Client: Which surface of the target does the binder cover?

Consultant: The target is a response regulator from Kiloniella, possibly just one domain of it. The binder, a nanobody, covers a helix, the neighbouring strands and their loops. Every structure and outcome here is computed, not measured in a laboratory.

Client: Here is the target: MADILLAEDDDNLRYYLCRALERAGHNVISASNGQEAEETLSFHRFDLVLTDVVMPEKGGLELARIARYHQPEIKIMFITGFSGILMEEKDPSFKSDIVLSKPFHLRDLIDEVNKVVL

And the starting nanobody, numbered sequentially along its chain: EVQLVESGGGLVQPGGSLRLSCAASGRLSNVLFMGWFRQAPGKGRELVASIRVSRDKKYYPDSVEGRFTISRDNAKRMVYLQMNSLRAEDTAVYYCAASLRLPSGRIKSYWGQGTQVTVSS

Here is the predicted structure of the unmutated complex.
């Protein structure tokens, strides 16, 4: 059981992932953009940030930097349809982060989350 | 619309105690977090205590752990901060805050006006 911040701007995907993670026994707070996610981080500590790379207001890479500033050991997991953005990123701190490419099977997502937080 | 009003601040000697209260009014539904923040002169605002409402899970930074306690009374719509063993560095304006999930799914935070706490001999 882990506290998870889910940042995903697609309403349907966000709802679907949130329900799946809760069914797997995790406590999820979801945010529809990076600004909402950043604000939520100011109130609470999380075990994992699960974020889309491309989002309105603040992207997932910026969000990950903010999260690590406040919680240096926080786990970050990216979901993306545009893995090229991560390959262009020069900051080496992202190279150890887990990346799940869209499309993905829900079971694979849950398994990766459990590996990271359990 | 949510309104938060703090009370209980004041002047206290080092080692003393104060209890801050926060009265919440308005449309309080789907509250995610309630918390207390503080801001000393010339410094940024920092979290000193929070509750994740659905789990009644509390968090405190190391600077206040063991000295401050957050609690709430849902029936009275009150949030409290018990501050013990106060130190000069605890001097600040203390703000009550709440983070709510709106029906749209968006998250919005509300803040009180603040109450001054001064710790000096």
């Amino acid at each position: 059981m882990a506290d998870i911040l889910l940042a995903e701007d697609d309403d349907n995907l966000r709802y679907y992932l949130c329900r799946a993670l809760e069914r797997a026994g995790h406590n999820v707070i979801s945010a529809s953009n990076g600004q909402e996610a950043e604000e939520t981080l100011s109130f609470h500590r999380f075990d994992l940030v699960l974020t889309d790379v491309v989002m309105p207001e603040k992207g997932g890479l910026e969000l990950a930097r903010i999260a690590r500033y406040h919680q240096p050991e926080i786990k970050i997991m990216f979901i993306t349809g545009f893995s090229g953005i991560l390959m262009e990123e020069k900051d080496p701190s992202f190279k150890s982060d887990i990346v799940l490419s869209k499309p993905f099977h829900l079971r694979d997502l849950i398994d990766e989350v459990n590996k990271v937080v359990l | 619309e949510v309104q938060l009003v703090e009370s209980g601040g004041g002047l206290v000697q080092p080692g003393g105690s104060l209890r801050l209260s926060c009265a919440a009014s308005g449309r309080l539904s789907n509250v995610l977090f309630m918390g207390w923040f503080r801001q000393a002169p010339g410094k940024g605002r920092e979290l000193v205590a929070s509750i994740r409402v659905s789990r009644d899970k509390k968090y405190y930074p190391d600077s206040v752990e063991g000295r401050f306690t957050i609690s709430r009374d849902n029936a009275k719509r009150m949030v409290y901060l018990q501050m013990n063993s106060l130190r000069a560095e605890d001097t600040a304006v203390y703000y009550c805050a709440a983070s709510l999930r709106l029906p749209s799914g968006r998250i919005k935070s509300y803040w009180g006006q603040g109450t001054q706490v001064t710790v000096s001999s």

Is histidine in place of Arg106 predicted to outperform the starting design?

Consultant: Yes, by far, and it becomes the current lead. In the binder's CDR3, arginine only grazes target Glu36. Histidine rests against that residue and hydrogen-bonds to it and to target Ser32, so a compact polar ring seems to suit this spot.

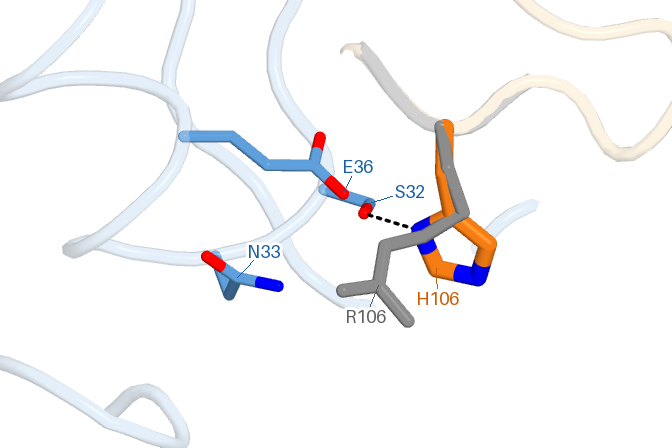
Histidine in place of Arg106 near target Ser32, Asn33 and Glu36, with the old side chain gray, the new orange and target residues blue. In every panel, a dashed line is a polar contact in that particular model; some don't hold up in repeat predictions, and the text doesn't count them.

Client: Do valine in place of Arg52 and leucine in place of His106 tighten or loosen the modelled complex?

Consultant: They loosen it greatly, leaving no reliable placement. In CDR2, Arg52 forms a salt bridge with target Asp3 and touches Ile29. Neither new side chain can make the polar bonds of the one it replaces, but their effects can't be separated.

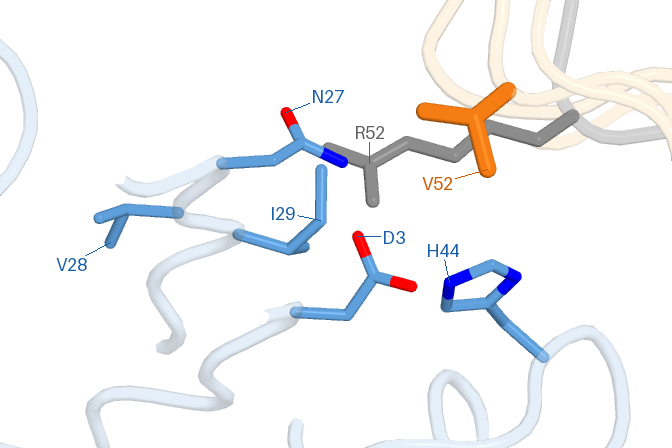
Valine in place of Arg52, near target Asp3, Ile29 and His44.

Client: With valine in place of Arg55 and arginine in place of His106, is the predicted binder stronger?

Consultant: No, much weaker. CDR2's Arg55 reaches target Asp3 and Asn27, whereas valine makes no lasting contact. Arg106 bonds to target Ser32 and Glu36 but lacks histidine's packing. Undoing the earlier gain could explain much of the drop.

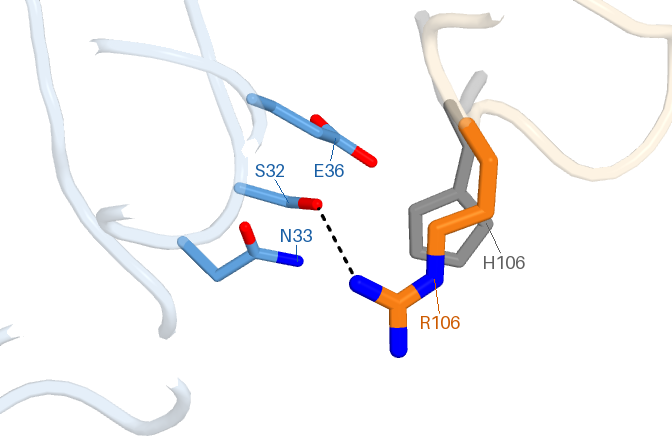
Arginine in place of His106, near target Ser32, Asn33 and Glu36.

Client: Is alanine in place of Ser54 a predicted upgrade?

Consultant: No, a sideways move, and it isn't kept. Neither residue at this CDR2 position makes steady contact with the target.

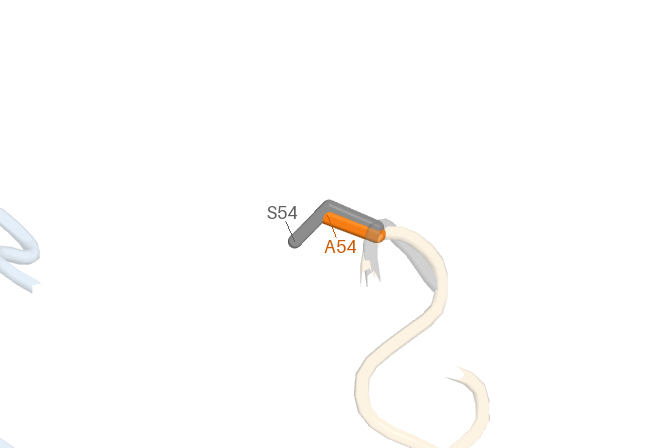
Alanine in place of Ser54, with no target residue close enough to draw.

Client: Does leucine in place of Ile107 push the expected affinity up or down?

Consultant: Down, so the current lead stands. In CDR3, isoleucine sits against target Ala31 and Glu36. Leucine keeps Glu36, with a backbone hydrogen bond, but loses Ala31, and the binder's His106 stops packing on Glu36. The different branching may unsettle the local fit.

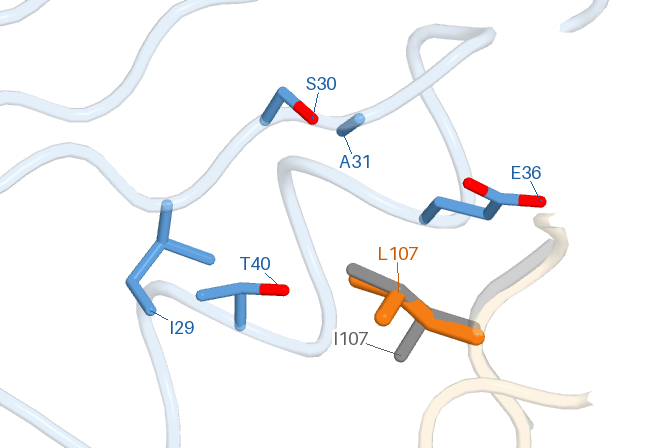
Leucine in place of Ile107, near target Ala31, Glu36 and Thr40.

Client: Does leucine in place of both Arg52 and Ile107 bind more tightly in the model?

Consultant: No, predicted binding is essentially unchanged, and neither is kept. Leu107 behaves as before, while Leu52 gives up the salt bridge to target Asp3 and lies against Ile29 and His44. Since Leu107 alone does worse, Leu52 seems to compensate.

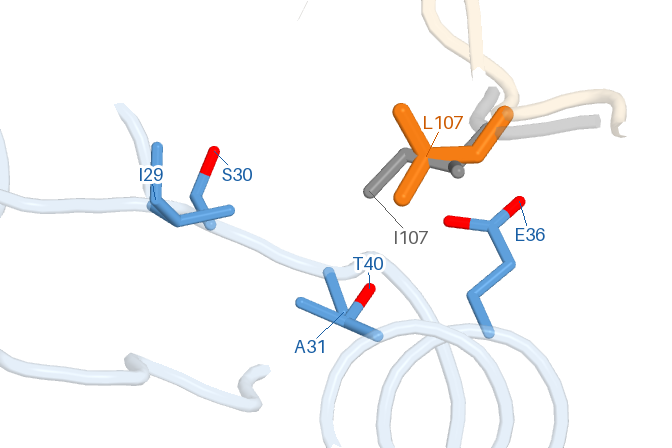
Leucine in place of Ile107 in the double variant, near target Ala31 and Glu36.

Client: Would isoleucine in place of Phe33, with valine in place of Tyr59, be expected to outperform the current lead?

Consultant: No, it underperforms badly, with no dependable docking. CDR1's Phe33 covers target Thr40, Phe43 and His44, and CDR2's Tyr59 leans on target Arg45. Losing both rings may remove too much contact surface.

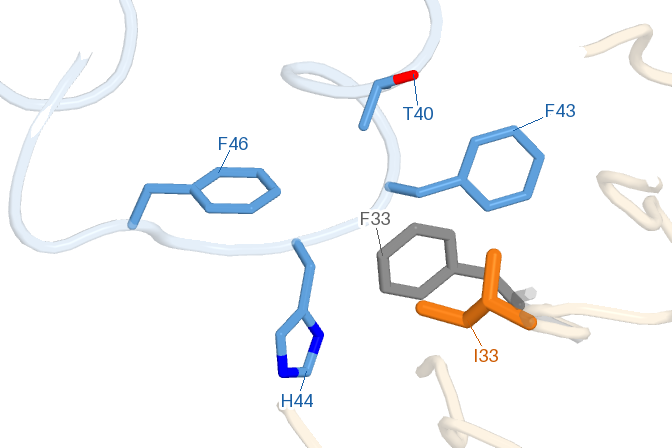
Isoleucine in place of Phe33, overlaid on the earlier pose, near target Thr40, Phe43 and His44.

Client: How do leucine in place of Arg52 and arginine in place of Lys57 affect the modelled complex?

Consultant: They tighten it, and both join the current lead. Leu52 touches target His44, while CDR2's Arg57 preserves lysine's salt bridge to target Asp3. Binder residues 52 and 55 both lose theirs, so one positive partner for Asp3 may be enough. Neither substitution earns the credit alone.

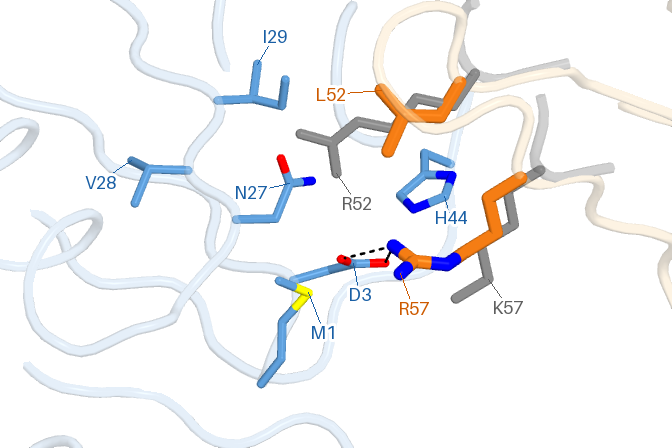
Leucine in place of Arg52 and arginine in place of Lys57, near target Asp3, Ile29 and His44.

Client: Do isoleucine in place of Ser99 and leucine in place of Ile107 make a stronger predicted binder?

Consultant: Yes, stronger, and both are carried forward. CDR3's Ser99 touches only target Phe43, but isoleucine also reaches Glu39 and Thr40. Leu107 again holds target Glu36 and loses Ala31, and binder Arg101 gains a hydrogen bond to target Ser30. Fuller packing against the helix is a plausible reason, though this trial doesn't isolate it.

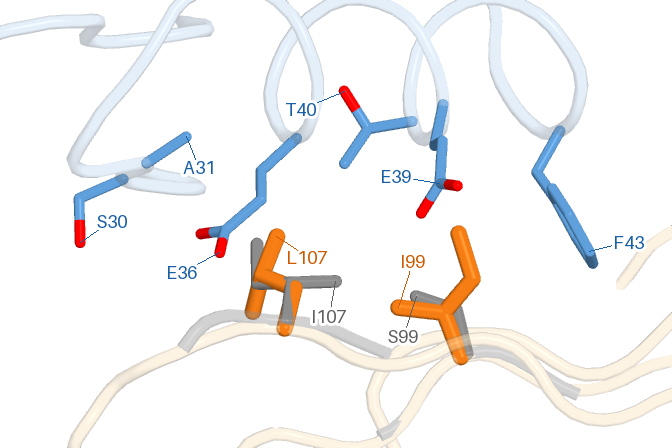
Isoleucine in place of Ser99 and leucine in place of Ile107, near target Glu36, Glu39, Thr40 and Phe43.

Client: Are phenylalanine in place of Arg101 and tyrosine in place of Leu107 an upgrade in predicted binding?

Consultant: No, a large downgrade, without a trustworthy pose. Phenylalanine cannot reproduce Arg101's hydrogen bonds from CDR3 to target Ser30, and tyrosine adds bulk beside target Glu36. Either could be responsible.

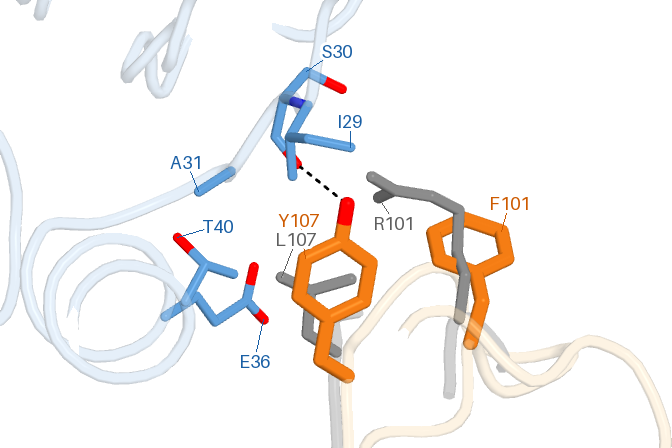
Phenylalanine in place of Arg101 and tyrosine in place of Leu107, near target Ser30, Ala31 and Glu36.

Client: Which way do glutamine in place of Ser54 and arginine in place of Leu107 move the computed affinity?

Consultant: Sharply down, and the binder's placement becomes uncertain. Ser54 only brushes target Asn27, whereas Leu107 fits against target Glu36. Arginine's charge looks complementary, but it may be too long there; glutamine's part is unknown.

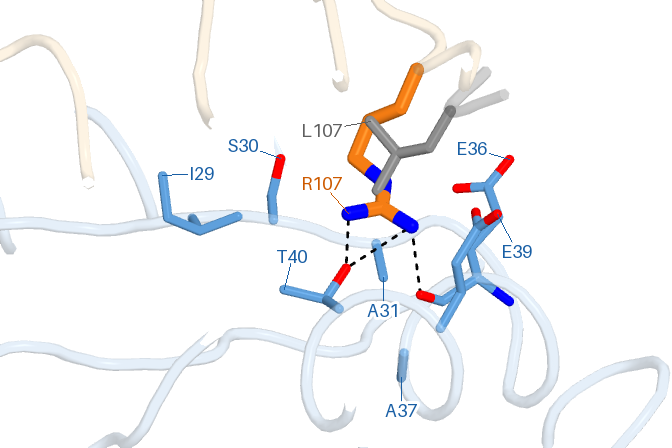
Arginine in place of Leu107, near target Ala31, Glu36 and Thr40.

Client: With isoleucine in place of Ser50 and lysine in place of Arg57, is binding predicted to be tighter?

Consultant: No, far weaker, with no convincing arrangement. CDR2's Ser50 hydrogen-bonds to the backbone of target Phe43, which isoleucine's side chain cannot do. Lysine reaches target Asp3 in earlier designs, so I suspect position 50 more.

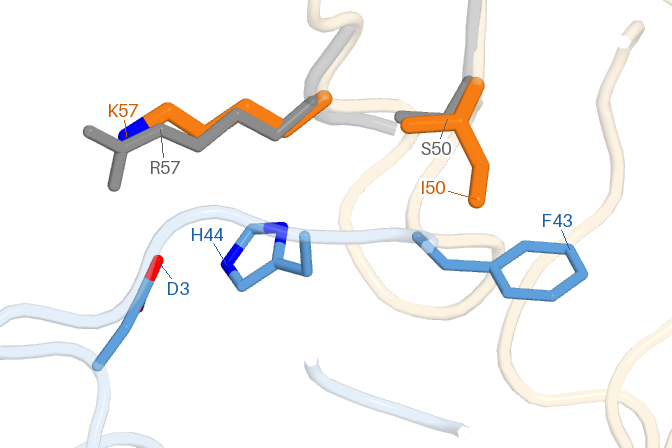
Isoleucine in place of Ser50 and lysine in place of Arg57, overlaid on the earlier pose, near target Asp3, Phe43 and His44.

Client: Does tyrosine in place of Leu107, by itself, outperform the current lead in the model?

Consultant: No, it falls far behind and finds no assured position. The ring is probably too large for leucine's spot against target Glu36. That suffices to explain the earlier result with Phe101, leaving that substitution's own effect unknown.

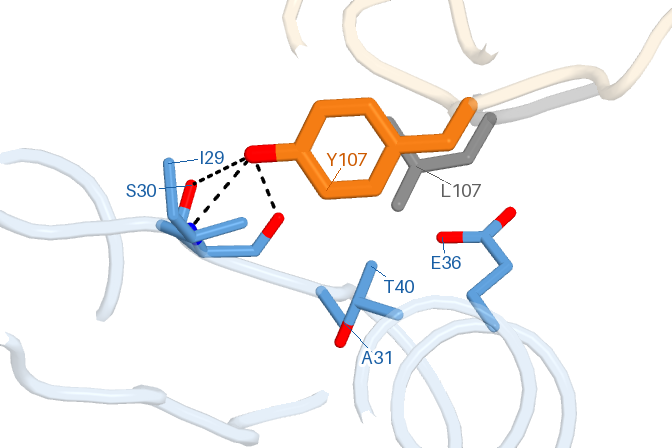
Tyrosine in place of Leu107, near target Ala31, Glu36 and Thr40.

Client: Does valine in place of Ile99 tighten or loosen the predicted complex?

Consultant: It loosens it greatly. One carbon shorter, valine keeps target Phe43 but loses Glu39 and Thr40. In this design, reach seems to matter as well as hydrophobicity.

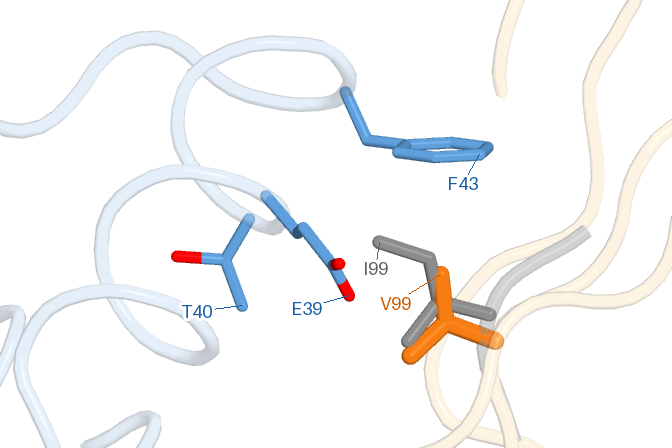
Valine in place of Ile99, near target Glu39, Thr40 and Phe43.

Client: Is the binder modelled as stronger with arginine in place of Ser50 and aspartate in place of Ser109?

Consultant: No, much weaker, and no credible pose emerges. Arginine may crowd the site where serine bonds to target Phe43's backbone. CDR3's Ser109 skims target Glu39, which could repel aspartate. The trial can't distinguish these explanations.

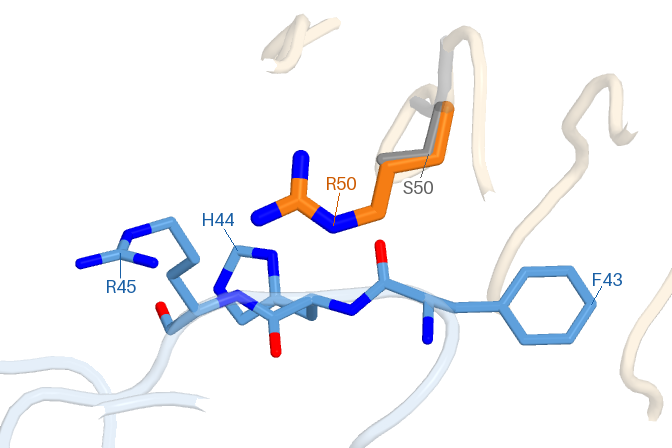
Arginine in place of Ser50, overlaid on the earlier pose, near target Phe43, His44 and Arg45.

Client: Are isoleucine in place of Phe33 and glycine in place of Arg55 a predicted upgrade?

Consultant: Yes, and both are kept. Ile33 retains target Phe43 but loses Ile29, Thr40 and His44. Gly55 loses target Met1 and scarcely meets Asn27, and binder Ile99 loses Glu39 and Thr40. In exchange, binder Leu32, Ser50 and Leu52 gain target Ile29, His44 and Asp3, respectively. The interface may reseat, but the contacts don't clearly explain the improvement. Ile33 is evidently tolerated here, with Tyr59 intact.

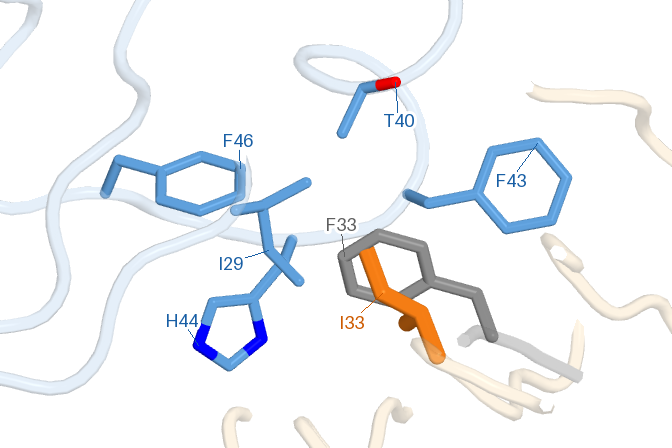
Isoleucine in place of Phe33, near target Ile29, Thr40, Phe43 and His44.

Client: Which design is best overall?

Consultant: That last one, predicted to bind far better than the start, with a confidently modelled interface. It carries Ile33, Leu52, Gly55, Arg57, Ile99, His106 and Leu107: EVQLVESGGGLVQPGGSLRLSCAASGRLSNVLIMGWFRQAPGKGRELVASILVSGDRKYYPDSVEGRFTISRDNAKRMVYLQMNSLRAEDTAVYYCAAILRLPSGHLKSYWGQGTQVTVSS

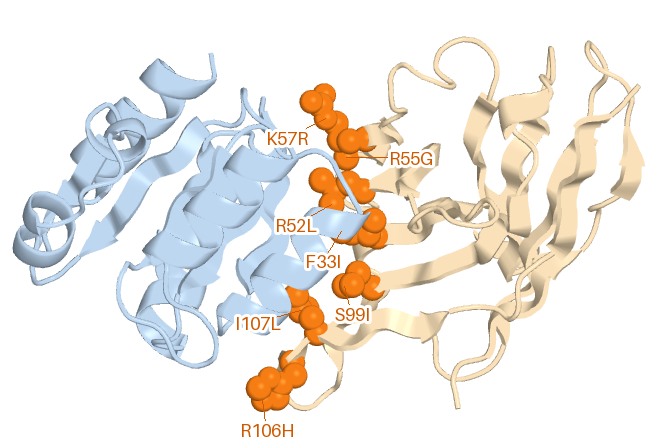
The final complex, target pale blue and binder pale orange, with side chains that differ from the start as orange spheres.

Client: What does this target want from a binder?

Consultant: The predictions favor a largely hydrophobic cradle for target Phe43, made of binder Ile33, Ala97 and Ile99 with framework Phe37, Leu47 and Trp111. Small, polar Ser50 bonds to target Phe43's backbone and His44. At target Glu36, they favor histidine at binder position 106 and isoleucine or leucine at 107, depending on the other substitutions. Leu52 covers target Ile29 and His44, and Arg57 pairs with target Asp3. Binder Arg101 at target Ser30 and Tyr59 at target Arg45 look worth keeping, though neither is changed alone.

They argue against tyrosine at binder position 107, valine at 99 and a return to arginine at 106. Less certainly, since the evidence comes from paired substitutions, they disfavor arginine at 107 and bulky side chains at 50.